The target is a thioredoxin domain-containing protein from Agaricomycetes.

Target sequence: MLGPVCVGSDLPIKVPVKEEAPDQEFKFETLTGKNVIIGVPGAFTGTCTRQIPGYVELYEKFKEKGVKDIYVVAVNDVFVMKAWKDSFGPNAAPLRFIADDKGAFTGALGLLFDASARLGSPRSKRHVLITQDTTVEQVIVEQVASELTVTAADKVLAFV

Starting minibinder sequence: LPRYRSPGYRQGARDYVERKFPNGPSDADIRKWERYVAAAKSEDERRRYAFYLELMRKRRRALQ

This is the structural model for those sequences.
Amino acid sequence: MLGPVCVGSDLPIKVPVKEEAPDQEFKFETLTGKNVIIGVPGAFTGTCTRQIPGYVELYEKFKEKGVKDIYVVAVNDVFVMKAWKDSFGPNAAPLRFIADDKGAFTGALGLLFDASARLGSPRSKRHVLITQDTTVEQVIVEQVASELTVTAADKVLAFV
Amino acid sequence: LPRYRSPGYRQGARDYVERKFPNGPSDADIRKWERYVAAAKSEDERRRYAFYLELMRKRRRALQ
């Protein structure tokens, strides 16, 4: 029914996701301010692991431009997402790693793609949403999910 | 400015500690960050982690 997310869409605020532990549900319904939501095909993959350090390195610049939080969302379980966050070291502490373990959040955005051949299931296209509160104000999507071009941290910093 | 002094870095650290430790950090949380400080590879990195640790200790004192 709904098409892919566009500028002016609301986030799927009632779809539960997980952060840190399987019993810690999170929903975007209380999101306030300017936020950056990064969707990636999967934790520990090559391109995803190259993308995130840029956001760690530029984190203070995003904050200085008024970004409240940076979220990293993938269709993985929460144990994988926590381990992946930890692999970046303590500088990644303020970034929020979110497990969309059922793919329901990403699916409601219309941003799943069939990654079964390489990753065993539908996964998230590589994308960045910039929000004001729960409203999407920018949608940045890689034409090829395995490439890192328009969603690189330095490119996205220019839009915030 | 060294990164540990930047306003964005410092604000991010404050936001993290407040969100992560609503009831104050545990002893295990404190020890984890003490290990990060001890293992830091540069003075700037050490000062960055020390700032987190300072905020964590302050929050625990404030929440009793």
């Amino acid at each position: 029914m709904l098409g892919p997310v566009c500028v002016g869409s609301d986030l799927p605020i009632k779809v539960p996701v997980k952060e840190e532990a399987p019993d810690q549900e999170f929903k975007f319904e209380t999101l306030t301010g300017k936020n950056v939501i990064i969707g990636v095909p999967g934790a520990f993959t090559g391109t995803c692991t190259r993308q995130i350090p840029g956001y760690v390195e530029l984190y203070e610049k995003f904050k200085e431009k008024g970004v409240k939080d940076i979220y990293v969302v993938a269709v993985n379980d929460v144990f994988v997402m926590k381990a992946w966050k930890d692999s970046f070291g303590p500088n990644a502490a303020p970034l929020r790693f979110i497990a969309d373990d059922k793919g329901a959040f990403t699916g409601a955005l219309g941003l799943l793609f069939d990654a079964s051949a390489r990753l065993g299931s539908p996964r998230s296209k590589r994308h960045v949403l910039i929000t004001q509160d729960t409203t999407v104000e920018q949608v940045i999507v890689e034409q090829v999910a395995s490439e890192l071009t328009v969603t690189a941290a330095d490119k996205v910093l220019a839009f915030v | 400015l060294p990164r540990y002094r930047s306003p964005g870095y410092r604000q991010g650290a404050r936001d993290y500690v407040e969100r992560k430790f609503p009831n104050g950090p545990s002893d295990a949380d404190i020890r984890k960050w003490e290990r990060y400080v001890a293992a830091a590879k540069s003075e700037d990195e050490r000062r960055r982690y020390a700032f987190y640790l300072e905020l964590m200790r302050k929050r625990r004192r404030a929440l009793q």

All structures, and all gains, losses and neutral effects, are computed rather than measured.

## Round 1: E45V/Y49W

In the binder's third helix, Glu45 grazes target Asn91, while Tyr49 rests against target Pro90 and Asn91. Modeling suggests that E45V/Y49W greatly loosens binding relative to the starting design. No reliable pose emerges. The larger indole may fit poorly, but its effect cannot be separated from that of valine.

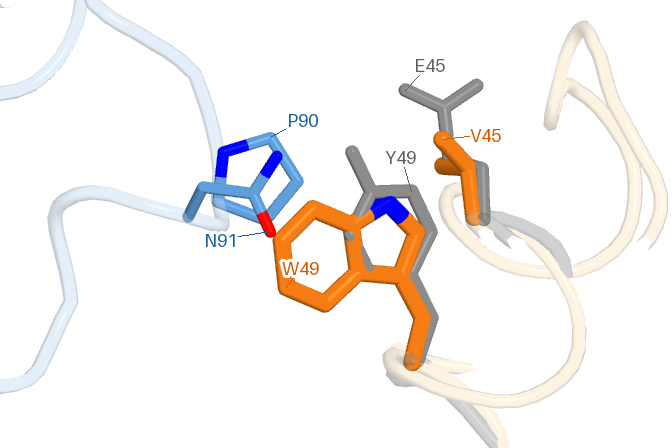
Y49W and E45V are overlaid on the earlier pose beside target Pro90 and Asn91, with old side chains gray, new ones orange and target residues blue. The close-ups each come from a single predicted structure, whose polar contacts are dashed; the discussion ignores those that don't recur across predictions.

## Round 2: K32E

Binder Lys32, in the second helix, lies near the similarly charged target Lys82. Against the incumbent, still the starting design, K32E is predicted to make a far poorer binder. The variant cannot be placed confidently, so contacts do not explain why an apparently complementary charge fails.

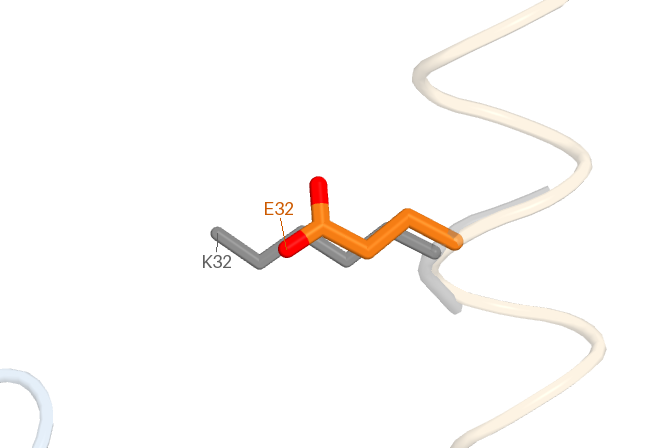
K32E is overlaid on the earlier pose, with no target residue close enough to draw.

## Round 3: K20N/E45D

Binder Lys20, in the first helix, forms a salt bridge with target Glu20, and binder Glu45 grazes target Asn91. K20N/E45D produces tighter predicted binding and becomes the incumbent. Both new residues only brush those partners. Binder Tyr9 now meets target Glu60, while binder Arg3 and Asp15 lose salt bridges to target Glu60 and Lys63, respectively. These contacts do not explain the gain, and neither substitution can be credited alone.

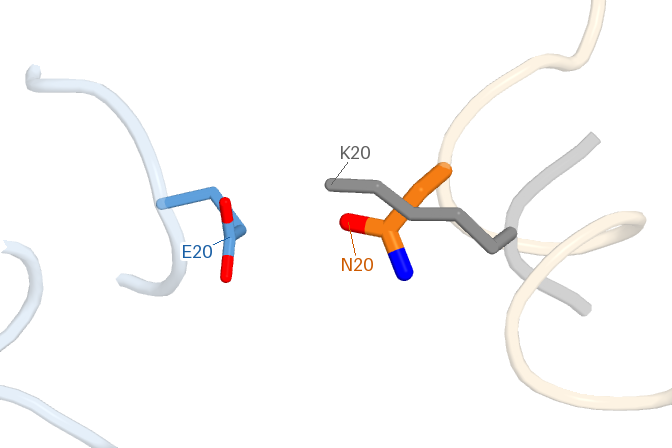
K20N is shown beside target Glu20.

## Round 4: Y16H/Y36F

Binder Tyr16 (first helix) and Tyr36 (second helix) lie against target Ala93 and Pro90, respectively. With Y16H/Y36F, the binder's modeled hold loosens sharply, and no dependable pose remains. This small nonpolar patch may need the full tyrosine at one or both positions.

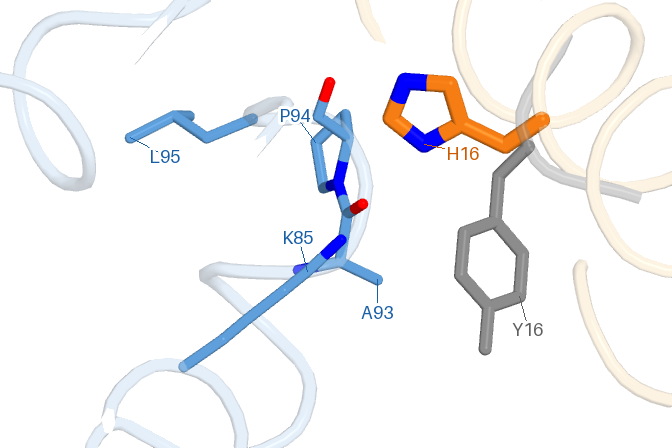
Y16H is overlaid on the earlier pose near target Lys85, Ala93, Pro94 and Leu95.

## Round 5: R19E/D45R

Binder Arg19, in the first helix, pairs with target Glu19 and leans on target Arg96 despite their like charges; binder Asp45 brushes target Asn91. In the calculations, R19E/D45R hurts binding severely. The pose is uncertain, although repulsion from target Glu19 is a plausible contributor.

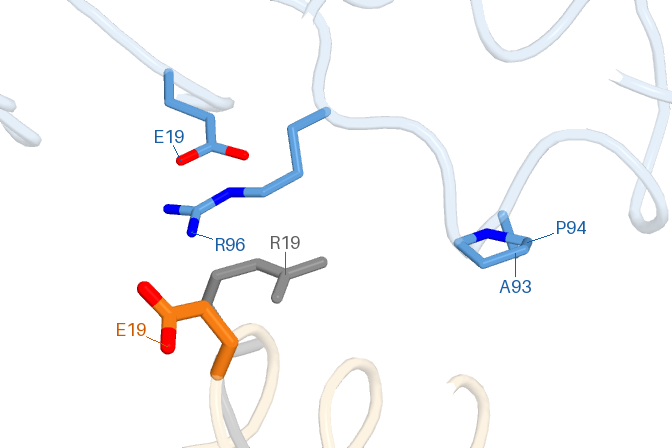
R19E is overlaid on the earlier pose near target Glu19, Ala93, Pro94 and Arg96.

## Round 6: R3L/Y9N

Arg3, in a binder loop, hydrogen-bonds to the backbone of target Glu57, and Tyr9, in the binder's first helix, rests on target Glu60. The modeled complex suggests that R3L/Y9N loosens binding versus the incumbent. Leu3 finds no stable partner, Asn9 scarcely reaches target Glu60, and the binder shifts. New salt bridges to target Lys63 and Asp69 apparently fail to compensate.

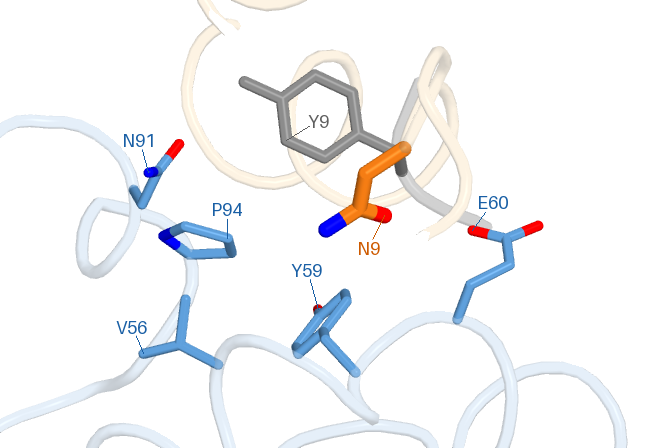
Y9N is shown among target Val56, Tyr59, Glu60, Asn91 and Pro94.

## Round 7: Y36F/D45H

Binder Tyr36 covers target Pro90, while binder Asp45 skims target Asn91. Y36F/D45H is predicted to leave a much poorer binder than the incumbent, without a reliable pose. This second setback involving Y36F hints that the hydroxyl matters, although neither round isolates it.

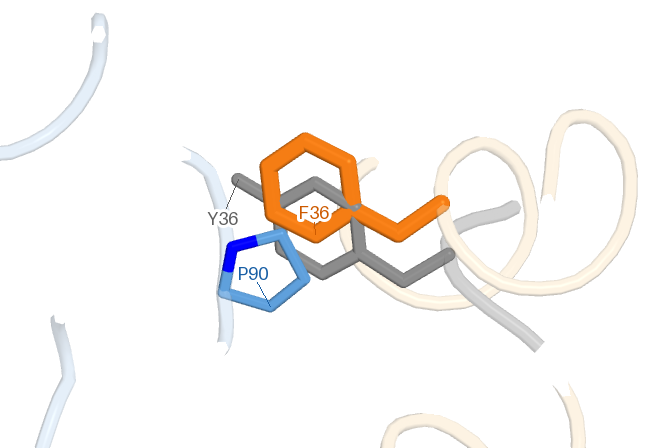
Y36F is shown beside target Pro90.

## Round 8: R19Q/Y52L

Binder Arg19 engages target Glu19 and Arg96, and Tyr52, in the binder's third helix, sits against target Ala93. R19Q/Y52L produces far looser computed binding than the incumbent. No convincing pose is found; losing the charge, the aromatic ring or both could be responsible.

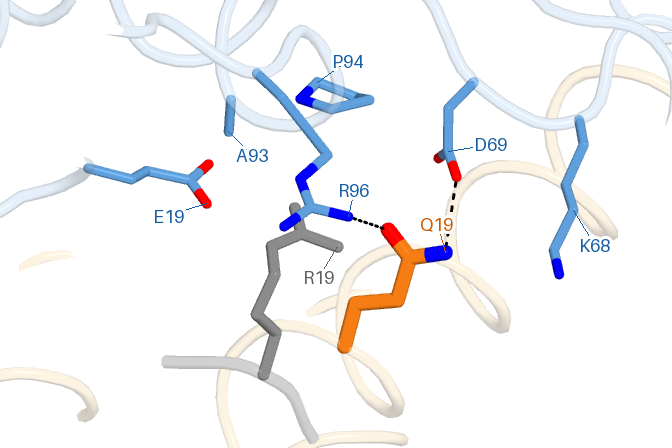
R19Q is shown with nearby target residues, including Glu19, Asp69 and Arg96.

## Round 9: Y16M/N20R

Binder Tyr16 contacts target Ala93, whereas binder Asn20 hardly reaches target Glu20. With Y16M/N20R, the predicted hold weakens greatly and the pose becomes uncertain. Arginine should complement glutamate, which casts suspicion on the lost ring without establishing it as the cause.

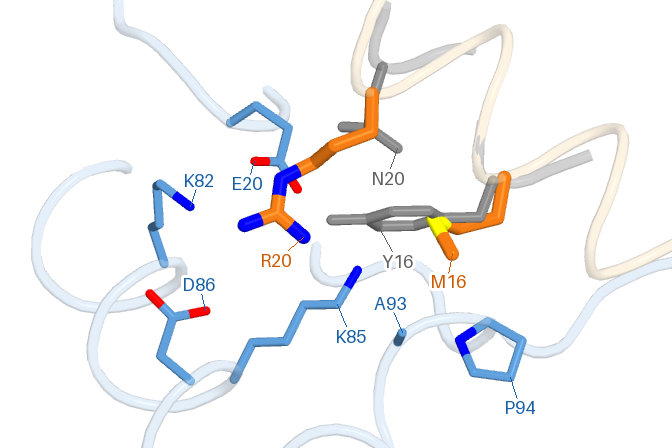
N20R and Y16M are shown with target Glu20, Lys82, Lys85, Asp86, Ala93 and Pro94.

## Round 10: R19N/N20H

Binder Arg19 bridges to target Glu19 and lies along target Arg96, while binder Asn20 grazes target Glu20. Evaluated computationally, R19N/N20H hurts binding badly. Asn19 keeps the Arg96 contact and His20 settles against Glu20, but the bridge to Glu19 disappears. The shorter, neutral side chain at binder position 19 may cost more than the new packing supplies.

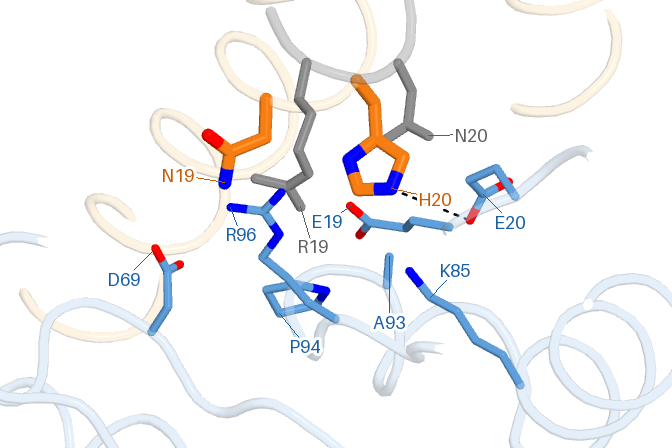
R19N and N20H are shown with nearby target residues, including Glu19, Glu20 and Arg96.

## Round 11: R19E/Y52W

In the incumbent, Arg19 meets target Glu19 and Arg96, and Tyr52 meets target Ala93. The model suggests that R19E/Y52W loosens binding greatly. The binder adopts a different pose, its Trp52 against target Phe44, Ala83, Asp86 and Ser87, and its Glu19 just reaching Phe44. Charge reversal or added bulk may disfavor the original site.

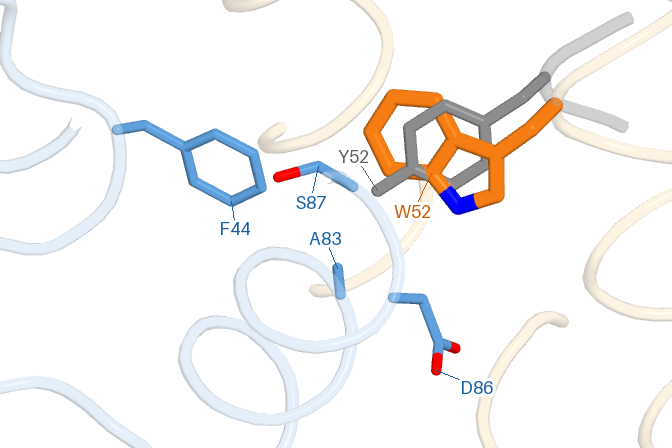
Y52W is shown near target Phe44, Ala83, Asp86 and Ser87, with the old binder overlaid on the new pose.

## Round 12: F51Y

Phe51, in the binder's third helix, has no consistent target contact. F51Y is predicted to leave binding about unchanged and is not retained. Tyr51 also lacks a steady partner, which probably explains the tolerance.

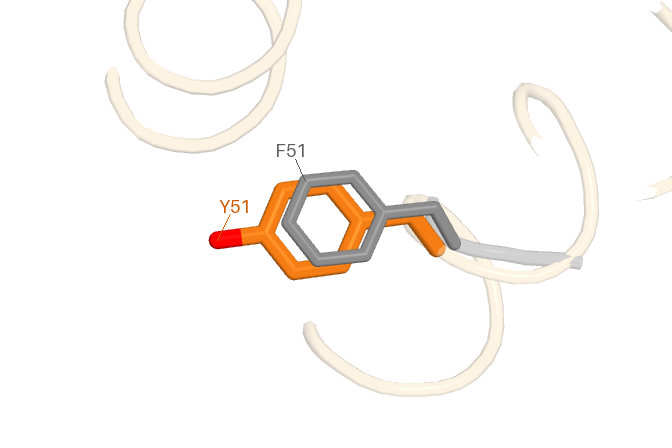
F51Y is shown with no target residue close enough to draw.

## Round 13: Y52F

Binder Tyr52 rests on target Ala93. Compared with the incumbent, Y52F produces much looser predicted binding. Yet Phe52 touches both Ala93 and Pro94 of the target, so the contacts do not explain the loss. The single substitution implicates the hydroxyl without revealing its role.

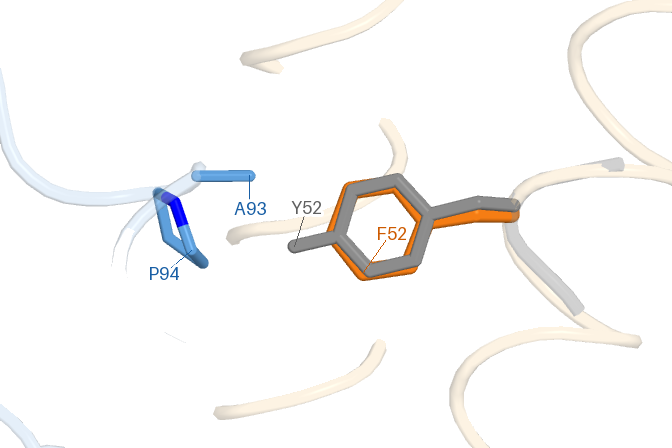
Y52F is shown beside target Ala93 and Pro94.

## Round 14: Y9F

Binder Tyr9 lies against target Glu60. With Y9F, the modeled hold tightens, and the substitution joins K20N/E45D in the incumbent. Phe9 preserves the contact, binder Arg3 regains packing with target Glu57 and its salt bridge to target Glu60, and binder Asp45 hydrogen-bonds to target Asn91. Removing the hydroxyl while keeping the ring may let these polar groups seat better.

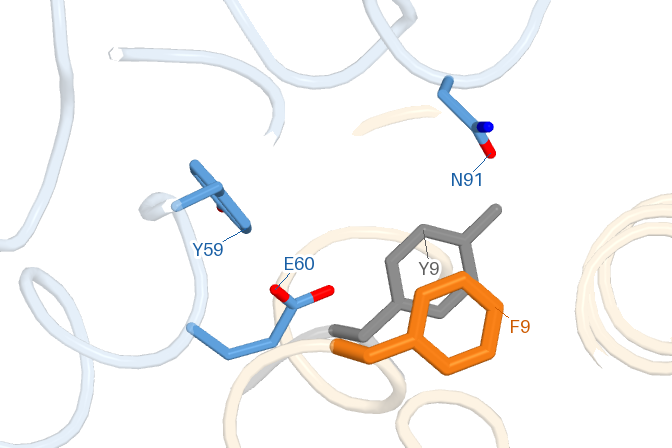
Y9F is shown with target Tyr59, Glu60 and Asn91.

## Round 15: Y16R

Binder Tyr16 covers target Ala93. In the calculations, Y16R hurts binding severely relative to the new incumbent. Arg16 instead meets target Pro94, the pose shifts, and binder Arg3 loses its contacts with target Glu57. Together with the histidine and methionine variants, this suggests that tyrosine's broad ring helps position the binder.

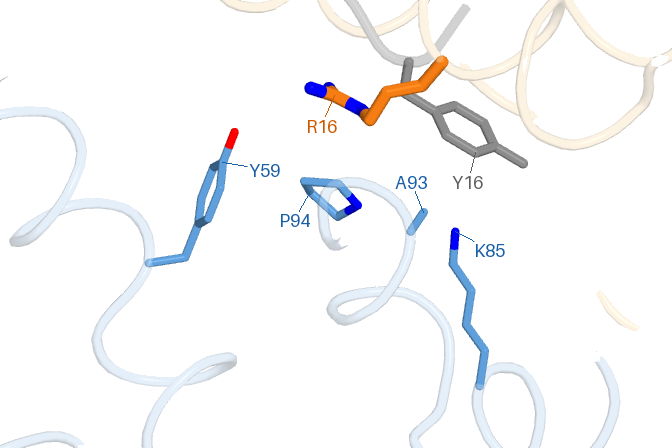
Y16R is shown with target Tyr59, Lys85, Ala93 and Pro94.

## Round 16: G8A/N20K

Gly8, in the binder's first helix, lightly touches target Tyr59, Glu60 and Lys63, and binder Asn20 skims target Glu20. The modeled complex suggests that G8A/N20K tightens binding, and both substitutions enter the incumbent. Ala8 nestles against target Glu60 and Lys63, while the restored Lys20 pairs with target Glu20 despite nearby target Lys82. The added methyl group, alanine's helix preference and the salt bridge could each contribute.

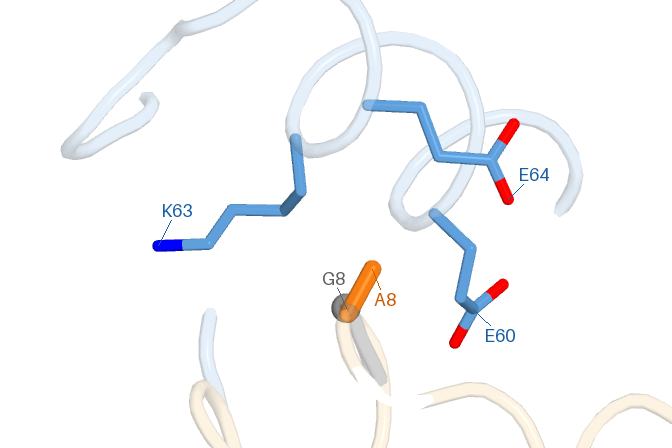
G8A is shown with target Glu60, Lys63 and Glu64.

## Round 17: R3Y/K20H

Binder Arg3 now hydrogen-bonds to the backbone of target Val56 and Glu57 and forms salt bridges with target Glu57 and Glu60; binder Lys20 pairs with target Glu20. R3Y/K20H is predicted to make a far poorer binder than the incumbent. No trustworthy pose remains, plausibly because two positive charges facing acidic residues are removed together.

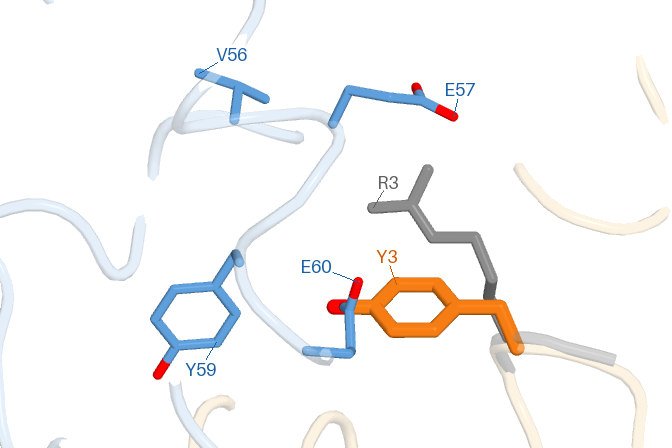
R3Y is overlaid on the earlier pose near target Val56, Glu57, Tyr59 and Glu60.

## Round 18: R19Q/K20R

Binder Arg19 now leans on target Arg96 without a salt bridge, while binder Lys20 pairs with target Glu20. R19Q/K20R produces looser predicted binding than the incumbent. Gln19 hydrogen-bonds to target Glu19 and still meets Arg96, and Arg20 retains the salt bridge. These local contacts do not explain the decline, which may reflect binder Arg3 losing its hydrogen bond to target Val56 and its packing with target Glu57.

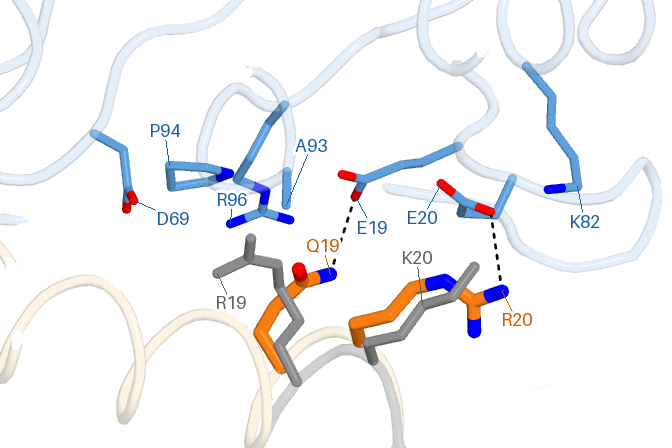
R19Q and K20R are shown with nearby target residues, including Glu19, Glu20, Lys82 and Arg96.

## The final design and the target's preferences

The best design is that of round 16. It differs from the start by G8A/Y9F/E45D and is predicted to bind far better.

Final sequence: LPRYRSPAFRQGARDYVERKFPNGPSDADIRKWERYVAAAKSEDDRRRYAFYLELMRKRRRALQ

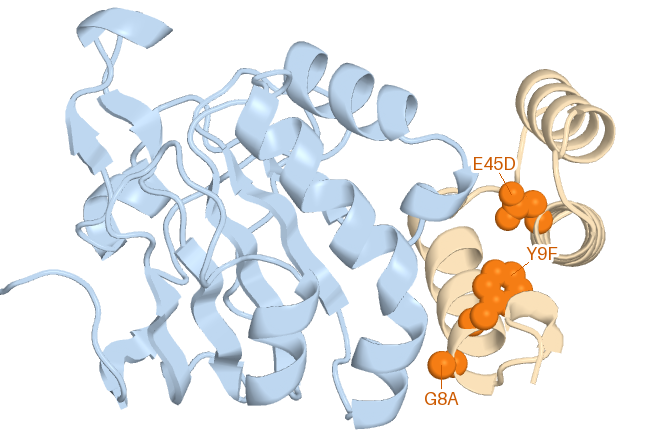
The final complex is shown with the target pale blue, the binder pale orange and side chains that differ from the start as orange spheres.

The predictions favor an aromatic cluster over target Pro90, Asn91 and Ala93, supplied by binder Tyr16, Trp33, Tyr36, Tyr49 and Tyr52, with Asp45 and Tyr49 hydrogen-bonding to target Asn91. Single substitutions support tyrosine at positions 16 and 52; positions 36 and 49 change only in pairs, and Trp33 is untested.

Along the target helix bearing Glu57, Glu60 and Lys63, the models favor positive charge from binder Arg3 and Arg48, a nonpolar ring at position 9 and, less certainly, alanine at position 8. Near target Arg96 and Glu20, they favor the long, basic side chains of binder Arg19 and Lys20, although asparagine is tolerated at position 20.

The predictions argue against replacing binder Tyr16, removing the Tyr52 hydroxyl or making position 32 acidic. Every pair that replaces binder Arg3 or Arg19 also fares worse. Hydroxyl groups must be judged site by site, since the same change from tyrosine to phenylalanine improves predicted binding at position 9 and sharply weakens it at position 52.